A binder for this site on a PqqD family protein from Prevotellaceae has a mixed chemical problem to solve. The surface combines greasy isoleucine, valine and phenylalanine side chains with acidic residues, small polar ones and exposed strand backbone. Covering the greasy parts means also finding partners for the polar groups that lose their water. All the structures and outcomes here are computed predictions, and none comes from a binding experiment.

The target sequence: MKTKKDFSLKEVCGEFILIAEGKNNIDFSNIISMNESSALLWREIEGKEFTEETLRDILLEHYEVEPEDALADVQKLIHVWKNSHLIEE

The starting binder, a nanobody: QVQLVESGGGPVEAGGSLRLSCAASGRTSGIYLMAWFRQAPGKEREFLSVLINGGVVISIADSVKGRFTMSRDPAKITVYLQMNGLKPEDTAVYYCAAVVERPDGGRYREEDIKDWGQGTQVTVSS

This is the structural model for those sequences.
Amino acid sequence: MKTKKDFSLKEVCGEFILIAEGKNNIDFSNIISMNESSALLWREIEGKEFTEETLRDILLEHYEVEPEDALADVQKLIHVWKNSHLIEE
Amino acid sequence: QVQLVESGGGPVEAGGSLRLSCAASGRTSGIYLMAWFRQAPGKEREFLSVLINGGVVISIADSVKGRFTMSRDPAKITVYLQMNGLKPEDTAVYYCAAVVERPDGGRYREEDIKDWGQGTQVTVSS
Repeated sequence: MKTKKDFSLKEVCGEFILIAEGKNNIDFSNIISMNESSALLWREIEGKEFTEETLRDILLEHYEVEPEDALADVQKLIHVWKNSHLIEE
Repeated sequence: QVQLVESGGGPVEAGGSLRLSCAASGRTSGIYLMAWFRQAPGKEREFLSVLINGGVVISIADSVKGRFTMSRDPAKITVYLQMNGLKPEDTAVYYCAAVVERPDGGRYREEDIKDWGQGTQVTVSS
């Protein structure tokens, strides 16, 4: 899997917002919020090939979580990212 | 559980200005975003502007950029829409919305917004 190039991650007032690049009109549907851990994952793998295990291992390096819980969270996150058209297979 | 009340609408001549207000009450501590929309007769609702509840505007629609400014009262949960250089095309009901959800990686969808004001009418005459 790989992130699409059309997005820029920004930090605004302690919130993480992913915004579609190259559009003259930014509408409500082009704003994607991310929590801190999701923003960390995005920054680490942006523009790179990655797998579920890639993301799980990043979580295990930065947080005190069980590997099975980390993998479950990653699978849920990847599902959301696919549905939001943020990543490609 | 969040109550939103818009005010400041009314008739105005083309080229004029109005300032809309949206006061939030109830369970306001969870508000993440506040936004302005408008709906002209016979048209779909149009997004105008959104800010994060820290007071920073993160988007404004191209159709009103340079004429409309969204802001917040730093002391309370009240947002404003300053509308300058008004045109007949700006005639619409203006709605305030609040988002309490923070979807992780999901796109915001207007259809999922639960907390809307009743709207305030703006009528711009030639």

Both chains are numbered sequentially, with no antibody numbering scheme. At the start, the binder's CDR3 loop runs along target I31 to N35, CDR2 covers target V12, I17 and I31, and the framework meets target F28. Each variant is made from the working design, the best so far, and compared with it.

## Variant 1: S59→D

Binder S59, in CDR2, only grazes target I26. With aspartate there, predicted affinity is lower, and the swap is dropped. The model finds no reliable binding arrangement, so there are no new contacts to read. A negative charge may be unwelcome so near target D27.

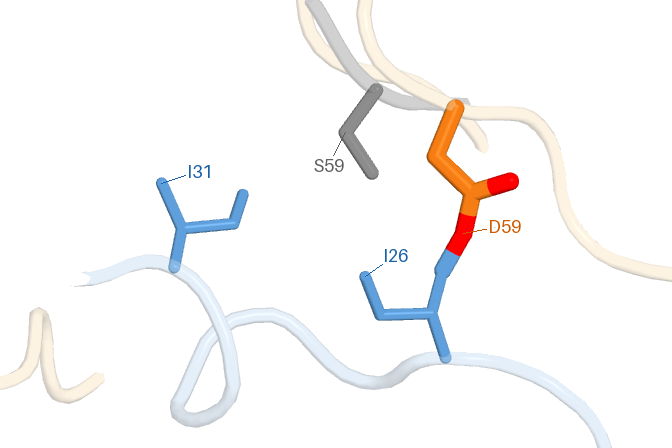
S59→D near target I26 and I31, with the old side chain in gray, the new one in orange and target residues in blue. These views use one predicted model apiece and draw its polar contacts as dashes; only those that persist from model to model count as bonds in the text.

## Variant 2: D104→Y

In CDR3, D104 rests against target N35 and hydrogen-bonds to its backbone, its side chain and S38. Tyrosine is predicted to be tolerated, though without a gain that would earn it a place. The ring lies against target S33, M34 and N35, and the added packing may offset the lost hydrogen bonds.

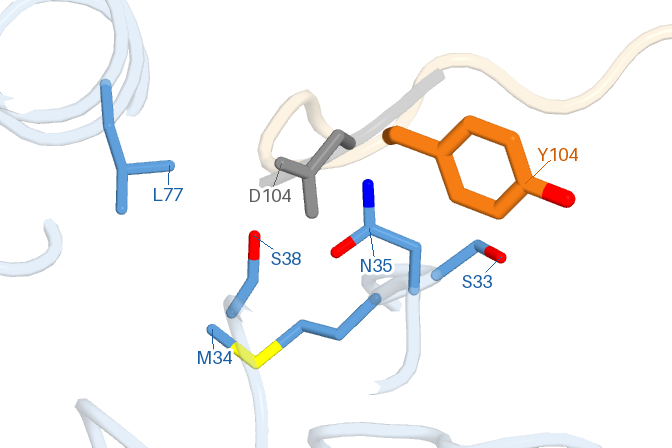
D104→Y beside target S33, M34, N35 and S38.

## Variant 3: E110→Q

E110, also in CDR3, brushes target F28. Glutamine keeps its size and removes its charge. The modelled interaction gets stronger, and Q110 joins the working design. The contact with F28 stays just as faint, so it does not explain the gain. One possibility is reduced repulsion from neighbouring target D27.

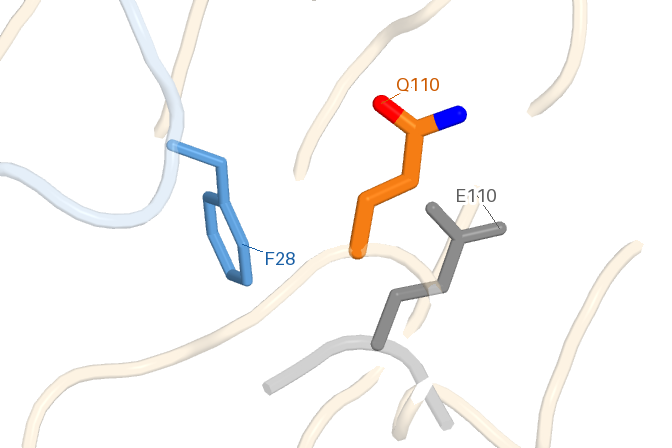
E110→Q next to target F28.

## Variant 4: Y32→K, R107→V and Y108→F

Y32, in CDR1, leans on target E15, I17 and S33. In CDR3, R107 lies against target I32 and S84 and hydrogen-bonds to the backbone of S29 and S84, while Y108 covers target F28, I31 and S33 and pairs backbones with I31.

The combination is predicted to be severely damaging and is discarded. No convincing complex emerges. Valine cannot make arginine's side-chain hydrogen bonds, but with three swaps the blame cannot be assigned.

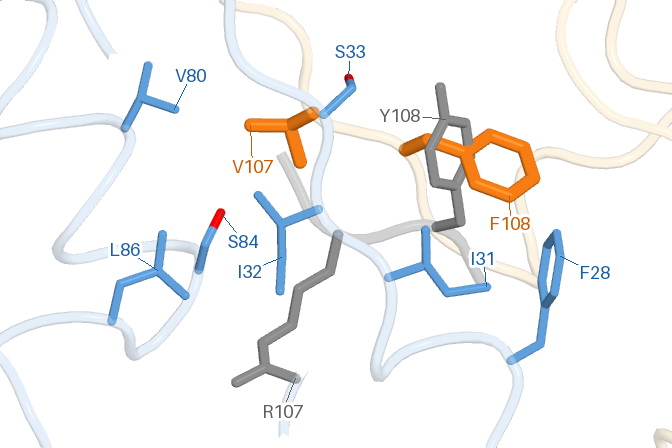
R107→V and Y108→F, laid onto the earlier design's pose, near target F28, I31, I32 and S84.

## Variant 5: Y32→H

Here a smaller ring replaces the tyrosine that contacts target E15, I17 and S33. Predicted affinity is about the same, so tyrosine stays. Histidine hardly reaches E15. Meanwhile, binder D104 lets go of target N35, and binder P103 and G106 pick up contacts with target S33, which may balance the losses.

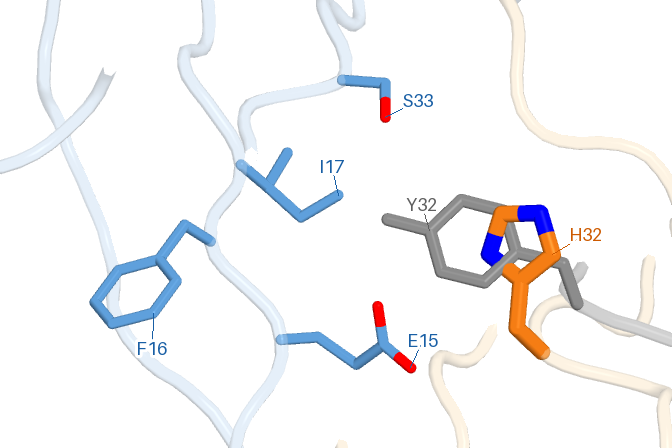
Y32→H with target E15, F16, I17 and S33.

## Variant 6: R102→F

CDR3's R102 forms a salt bridge with target E15. The phenylalanine variant is inferior by the score and is set aside. Its ring settles against target S33, and binder V50 gains contact with target F28, but this packing apparently does not repay the lost charge pair.

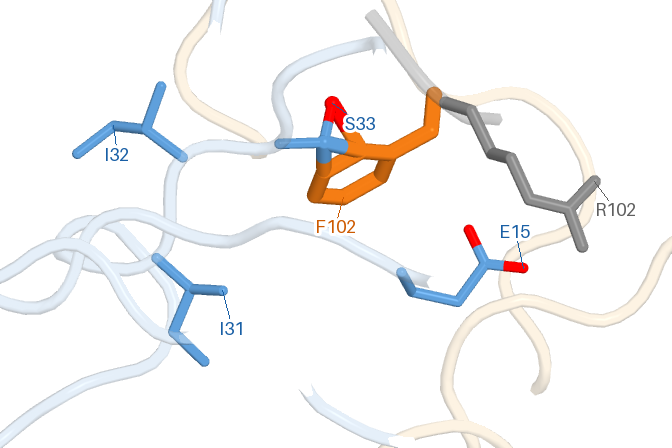
R102→F near target E15, I31, I32 and S33.

## Variant 7: I52→L, D104→T and G105→F

I52, in CDR2, touches target V12, E15 and I17, and D104 bonds to target N35 and S38. G105 uses its backbone to hydrogen-bond with target S33 and S84.

The modelled interaction gets much weaker, with no dependable pose, and none of the swaps is kept. Putting a large ring on a glycine so close to the target is a plausible cause, though this variant cannot isolate it.

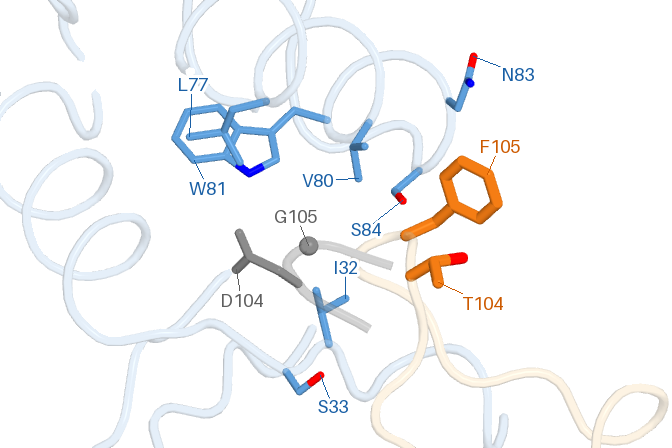
G105→F and D104→T, laid onto the earlier design's pose, near target S33, L77, V80, W81 and S84.

## Variant 8: R107→G

This swap removes the side chain that lies along target I32 and reaches the backbone of S29 and S84. Predicted affinity is far lower, and arginine is retained. The model can no longer place the binder with confidence. R107 probably ties two parts of the target surface to CDR3, although glycine could also loosen the loop.

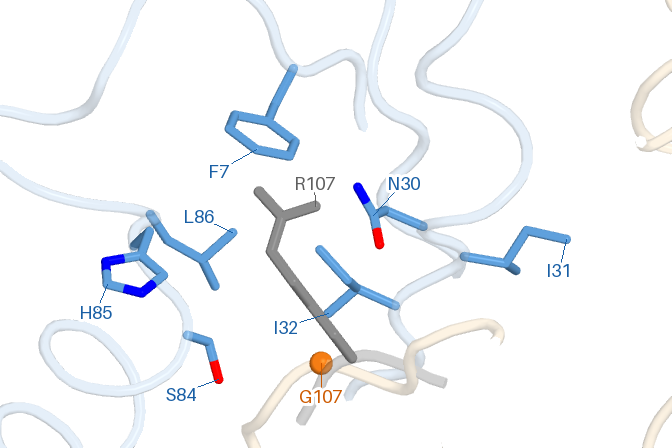
R107→G among target N30, I31, I32, S84 and L86.

## Variant 9: G106→T

G106, in CDR3, lightly touches target I31, I32, S33, V80 and S84. Threonine is predicted to be highly advantageous and enters the working design. Its contacts remain light, and the only addition is binder R107 settling against target S29. That hardly explains so large a gain. Threonine allows fewer backbone shapes than glycine, so it may steady the loop.

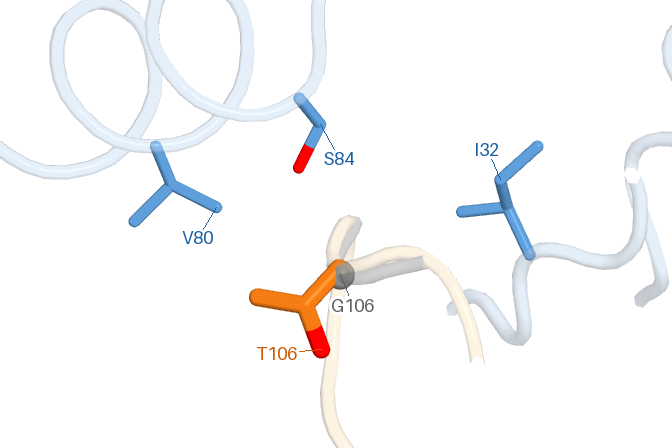
G106→T facing target I32, V80 and S84.

## Variant 10: V56→L, V99→R and R102→Q

V56, in CDR2, sits on target V12. In CDR3, V99 skims target F28 and R102 pairs with target E15.

This variant is far inferior by the score and goes no further. L56 still meets V12, R99 finds no consistent partner, and Q102 trades the salt bridge for a backbone hydrogen bond to target S33. Among other shifts, framework F37 loses target F28. The missing charge pair or a bulky cation near F28 could each contribute.

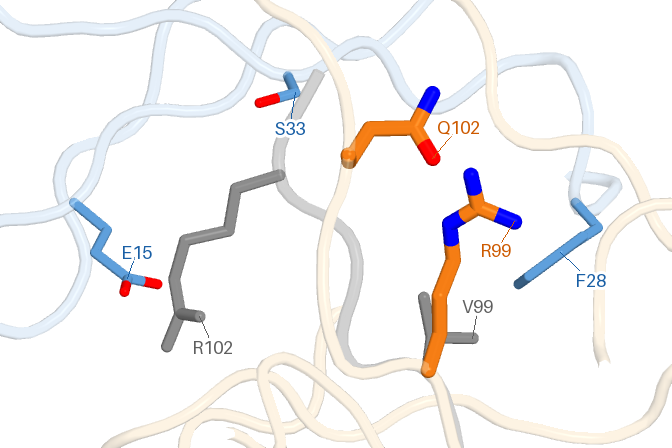
R102→Q and V99→R with target E15, F28 and S33.

## Variant 11: D104→Y with T106 present

Tyrosine again replaces the aspartate that bonds to target N35 and S38, now in a design carrying Q110 and T106. The modelled interaction gets much weaker, so D104 stays.

The ring touches target S33, M34 and N35 as before. Binder L33 gains target F28, but V50 loses target I31 and R107 loses target S29. Perhaps a steadier loop has less freedom to accommodate the ring. A swap's effect in one design need not carry over to another.

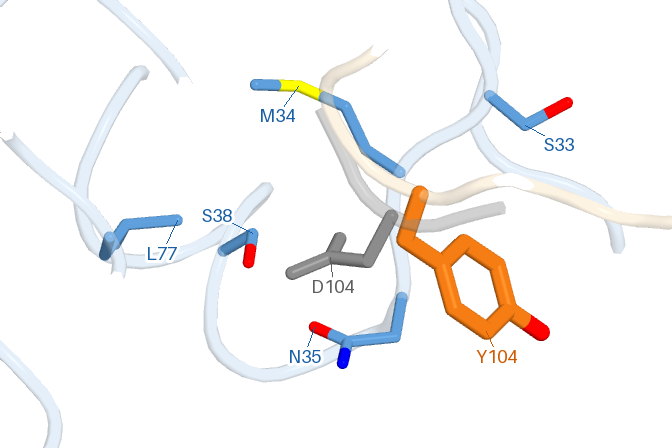
D104→Y alongside target S33, M34, N35 and S38.

## Variant 12: G105→S

Serine adds a small side chain to G105, whose backbone bonds to target S33 and S84. Predicted affinity is much lower, no trustworthy pose is found, and glycine remains. Together with the phenylalanine variant, this suggests that the position lacks room for a side chain or needs a backbone shape that favors glycine.

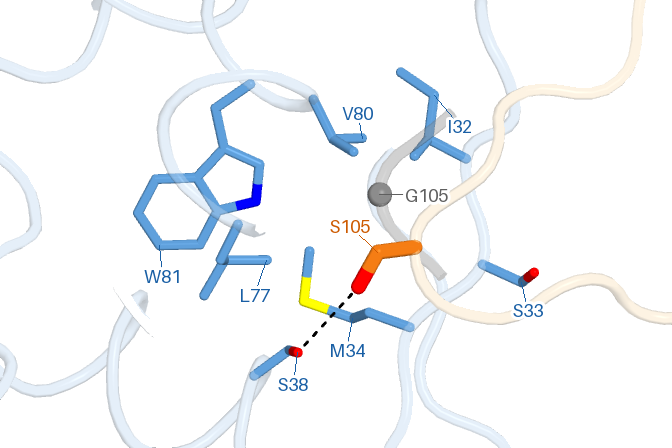
G105→S near target S33, M34, L77, V80 and W81.

## Variant 13: Y32→R, S59→Q and V99→T

Y32 lies against target E15, I17 and S33, while S59 and V99 just reach target I26 and F28, respectively. The variant is superior by the score, and all three swaps are carried forward.

R32 rests on target E15, forms a salt bridge with it and hydrogen-bonds to the backbone of F16. Binder R102 gives up E15 and, like T106, bonds through its backbone to target S33. Q59 brushes target I19, A20, D27, N30 and I31, and T99 still only skims F28. Arginine suits an acid next to exposed backbone, but the credit belongs to the set.

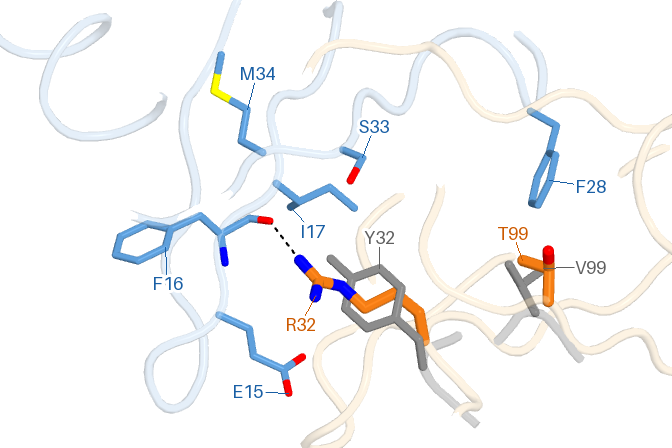
Y32→R and V99→T with target E15, F16, I17 and F28.

## Variant 14: D104→P

D104 now touches target N35 and bonds to its backbone and to S38. Proline leaves predicted affinity essentially unchanged and is not adopted. It keeps the packing on N35 without the hydrogen bonds, while binder R32 gains a bond to the backbone of target M34. Aspartate's bonds seem dispensable when the replacement is compact.

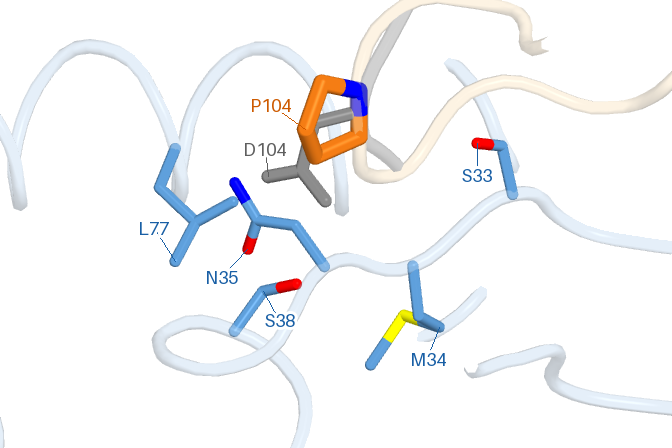
D104→P beside target S33, M34, N35 and S38.

## Variant 15: R32→Y, V56→T and D104→P

R32 engages target E15 and the F16 backbone, V56 sits on target V12, and D104 bonds to target N35 and S38. The trio is predicted to be tolerated, and the working design stands.

Y32 hydrogen-bonds to E15, T56 keeps V12 and P104 keeps N35. Binder E101 comes close to the like-charged E15, and Y108 loses target I32. A neutral hydrogen bond may serve E15 adequately, which cautions against crediting the earlier gain to R32 alone.

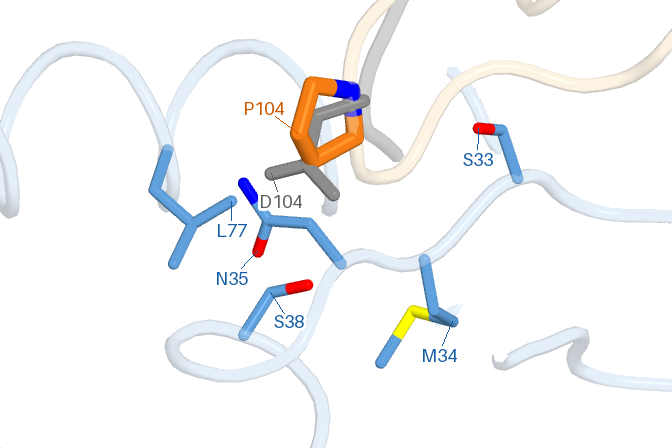
D104→P with target S33, N35, S38 and L77.

## Variant 16: Y108→L

Y108 spreads across target F28, I31, I32 and S33 and pairs backbones with I31. With leucine, the modelled interaction gets far weaker, and tyrosine is kept. The backbone bond survives, as does packing on F28 and I31, but I32 and S33 are lost, and binder L33 leaves F28. Greasiness alone seems insufficient where a broad ring spans the patch.

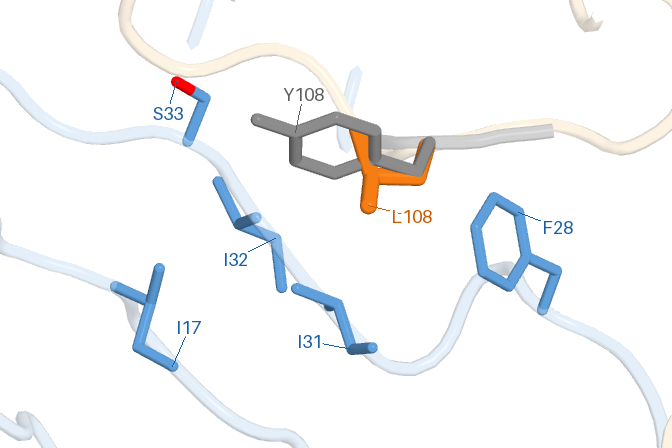
Y108→L over target F28, I31, I32 and S33.

## Variant 17: V50→L, Q59→K and R107→L

V50, in CDR2, packs against target I31, and Q59 grazes the surface around target I19 and D27. R107 contacts target I32 and the backbone of S29 and S84.

Predicted affinity is much lower, and the set is rejected. The binder has no credible placement, as in every variant lacking R107. Leucine cannot supply arginine's hydrogen bonds, though the other swaps may also matter.

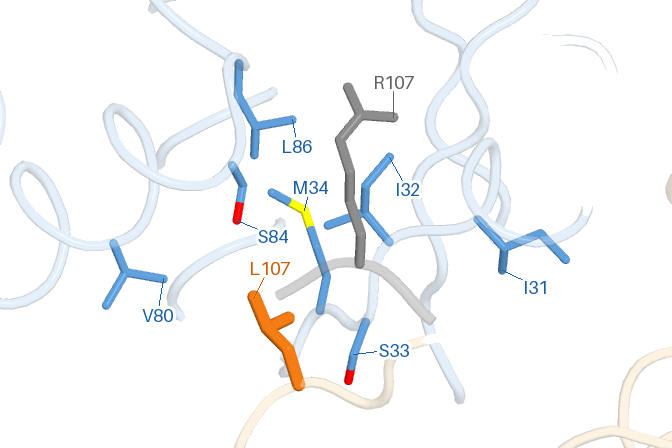
R107→L, laid onto the earlier design's pose, near target I31, I32, S84 and L86.

## Variant 18: R32→K, N53→W and T106→S

R32 holds target E15 and the F16 backbone, CDR2's N53 skirts target V12 and E15, and T106 pairs backbones with target S33. The variant is about level by the score and is not taken up.

K32 keeps the salt bridge, S106 keeps the backbone bond, and W53 makes no lasting contact. Threonine's methyl group appears unnecessary, at least in this combination.

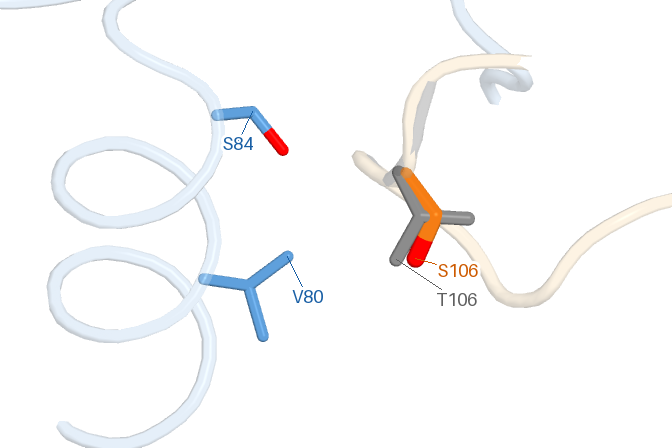
T106→S near target V80 and S84.

## Variant 19: R32→P

Proline replaces the CDR1 arginine that pairs with target E15 and bonds to the F16 backbone. The swap is predicted to be damaging, and arginine stays. P32 has no stable contact with the target, and a regained contact between binder R107 and target S29 does not compensate. Proline offers E15 no polar partner and may also distort CDR1.

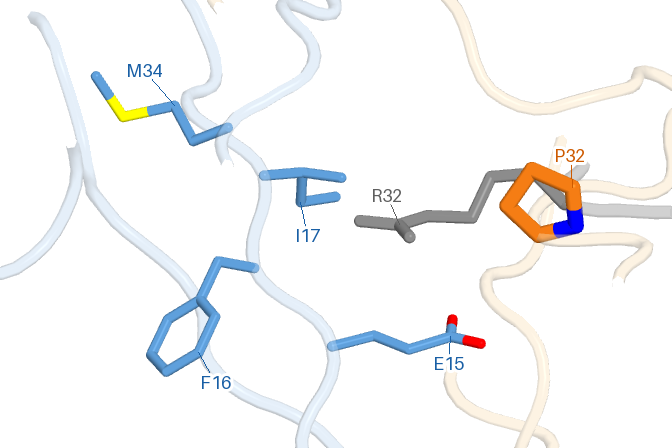
R32→P near target E15, F16, I17 and M34.

## What the target asks of a binder

The best design is variant 13, carrying Y32→R, S59→Q, V99→T, G106→T and E110→Q. It is far superior to the start by the score, and its interface is predicted with confidence.

Its sequence: QVQLVESGGGPVEAGGSLRLSCAASGRTSGIRLMAWFRQAPGKEREFLSVLINGGVVIQIADSVKGRFTMSRDPAKITVYLQMNGLKPEDTAVYYCAATVERPDGTRYRQEDIKDWGQGTQVTVSS

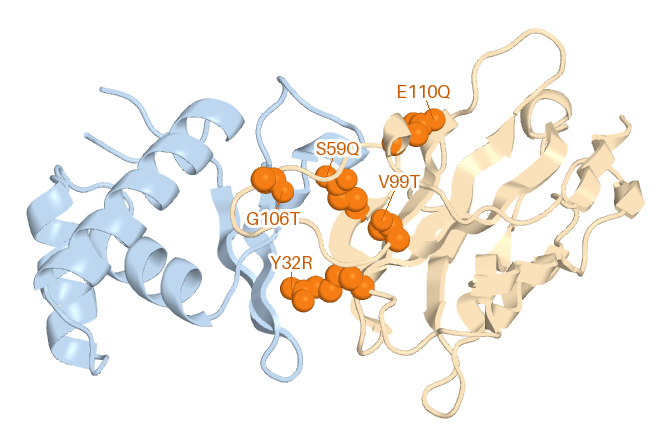
The final complex, with the target in pale blue, the binder in pale orange and side chains that differ from the start as orange spheres.

The predictions favor a CDR3 that pairs with the backbone of target I31 and S33. The binder positions that carry this are glycine at 105, a small hydroxyl-bearing residue at 106, arginine at 107 to reach target S29 and S84, and a broad tyrosine ring at 108. Around them, binder L33, F47, V50, I52, V56, I58 and I113 cover the greasy surface of target V12, I17, I19, F28 and I31.

At the edges, the models favor a polar partner for target E15, with arginine, lysine or tyrosine all workable at binder position 32. They prefer neutral glutamine to glutamate at 110, and accept compact aspartate or proline at 104. They disfavor a side chain at 105, the loss of R107, leucine at 108, proline at 32, aspartate at 59, phenylalanine at 102 and, in the design carrying T106, a bulky ring at 104.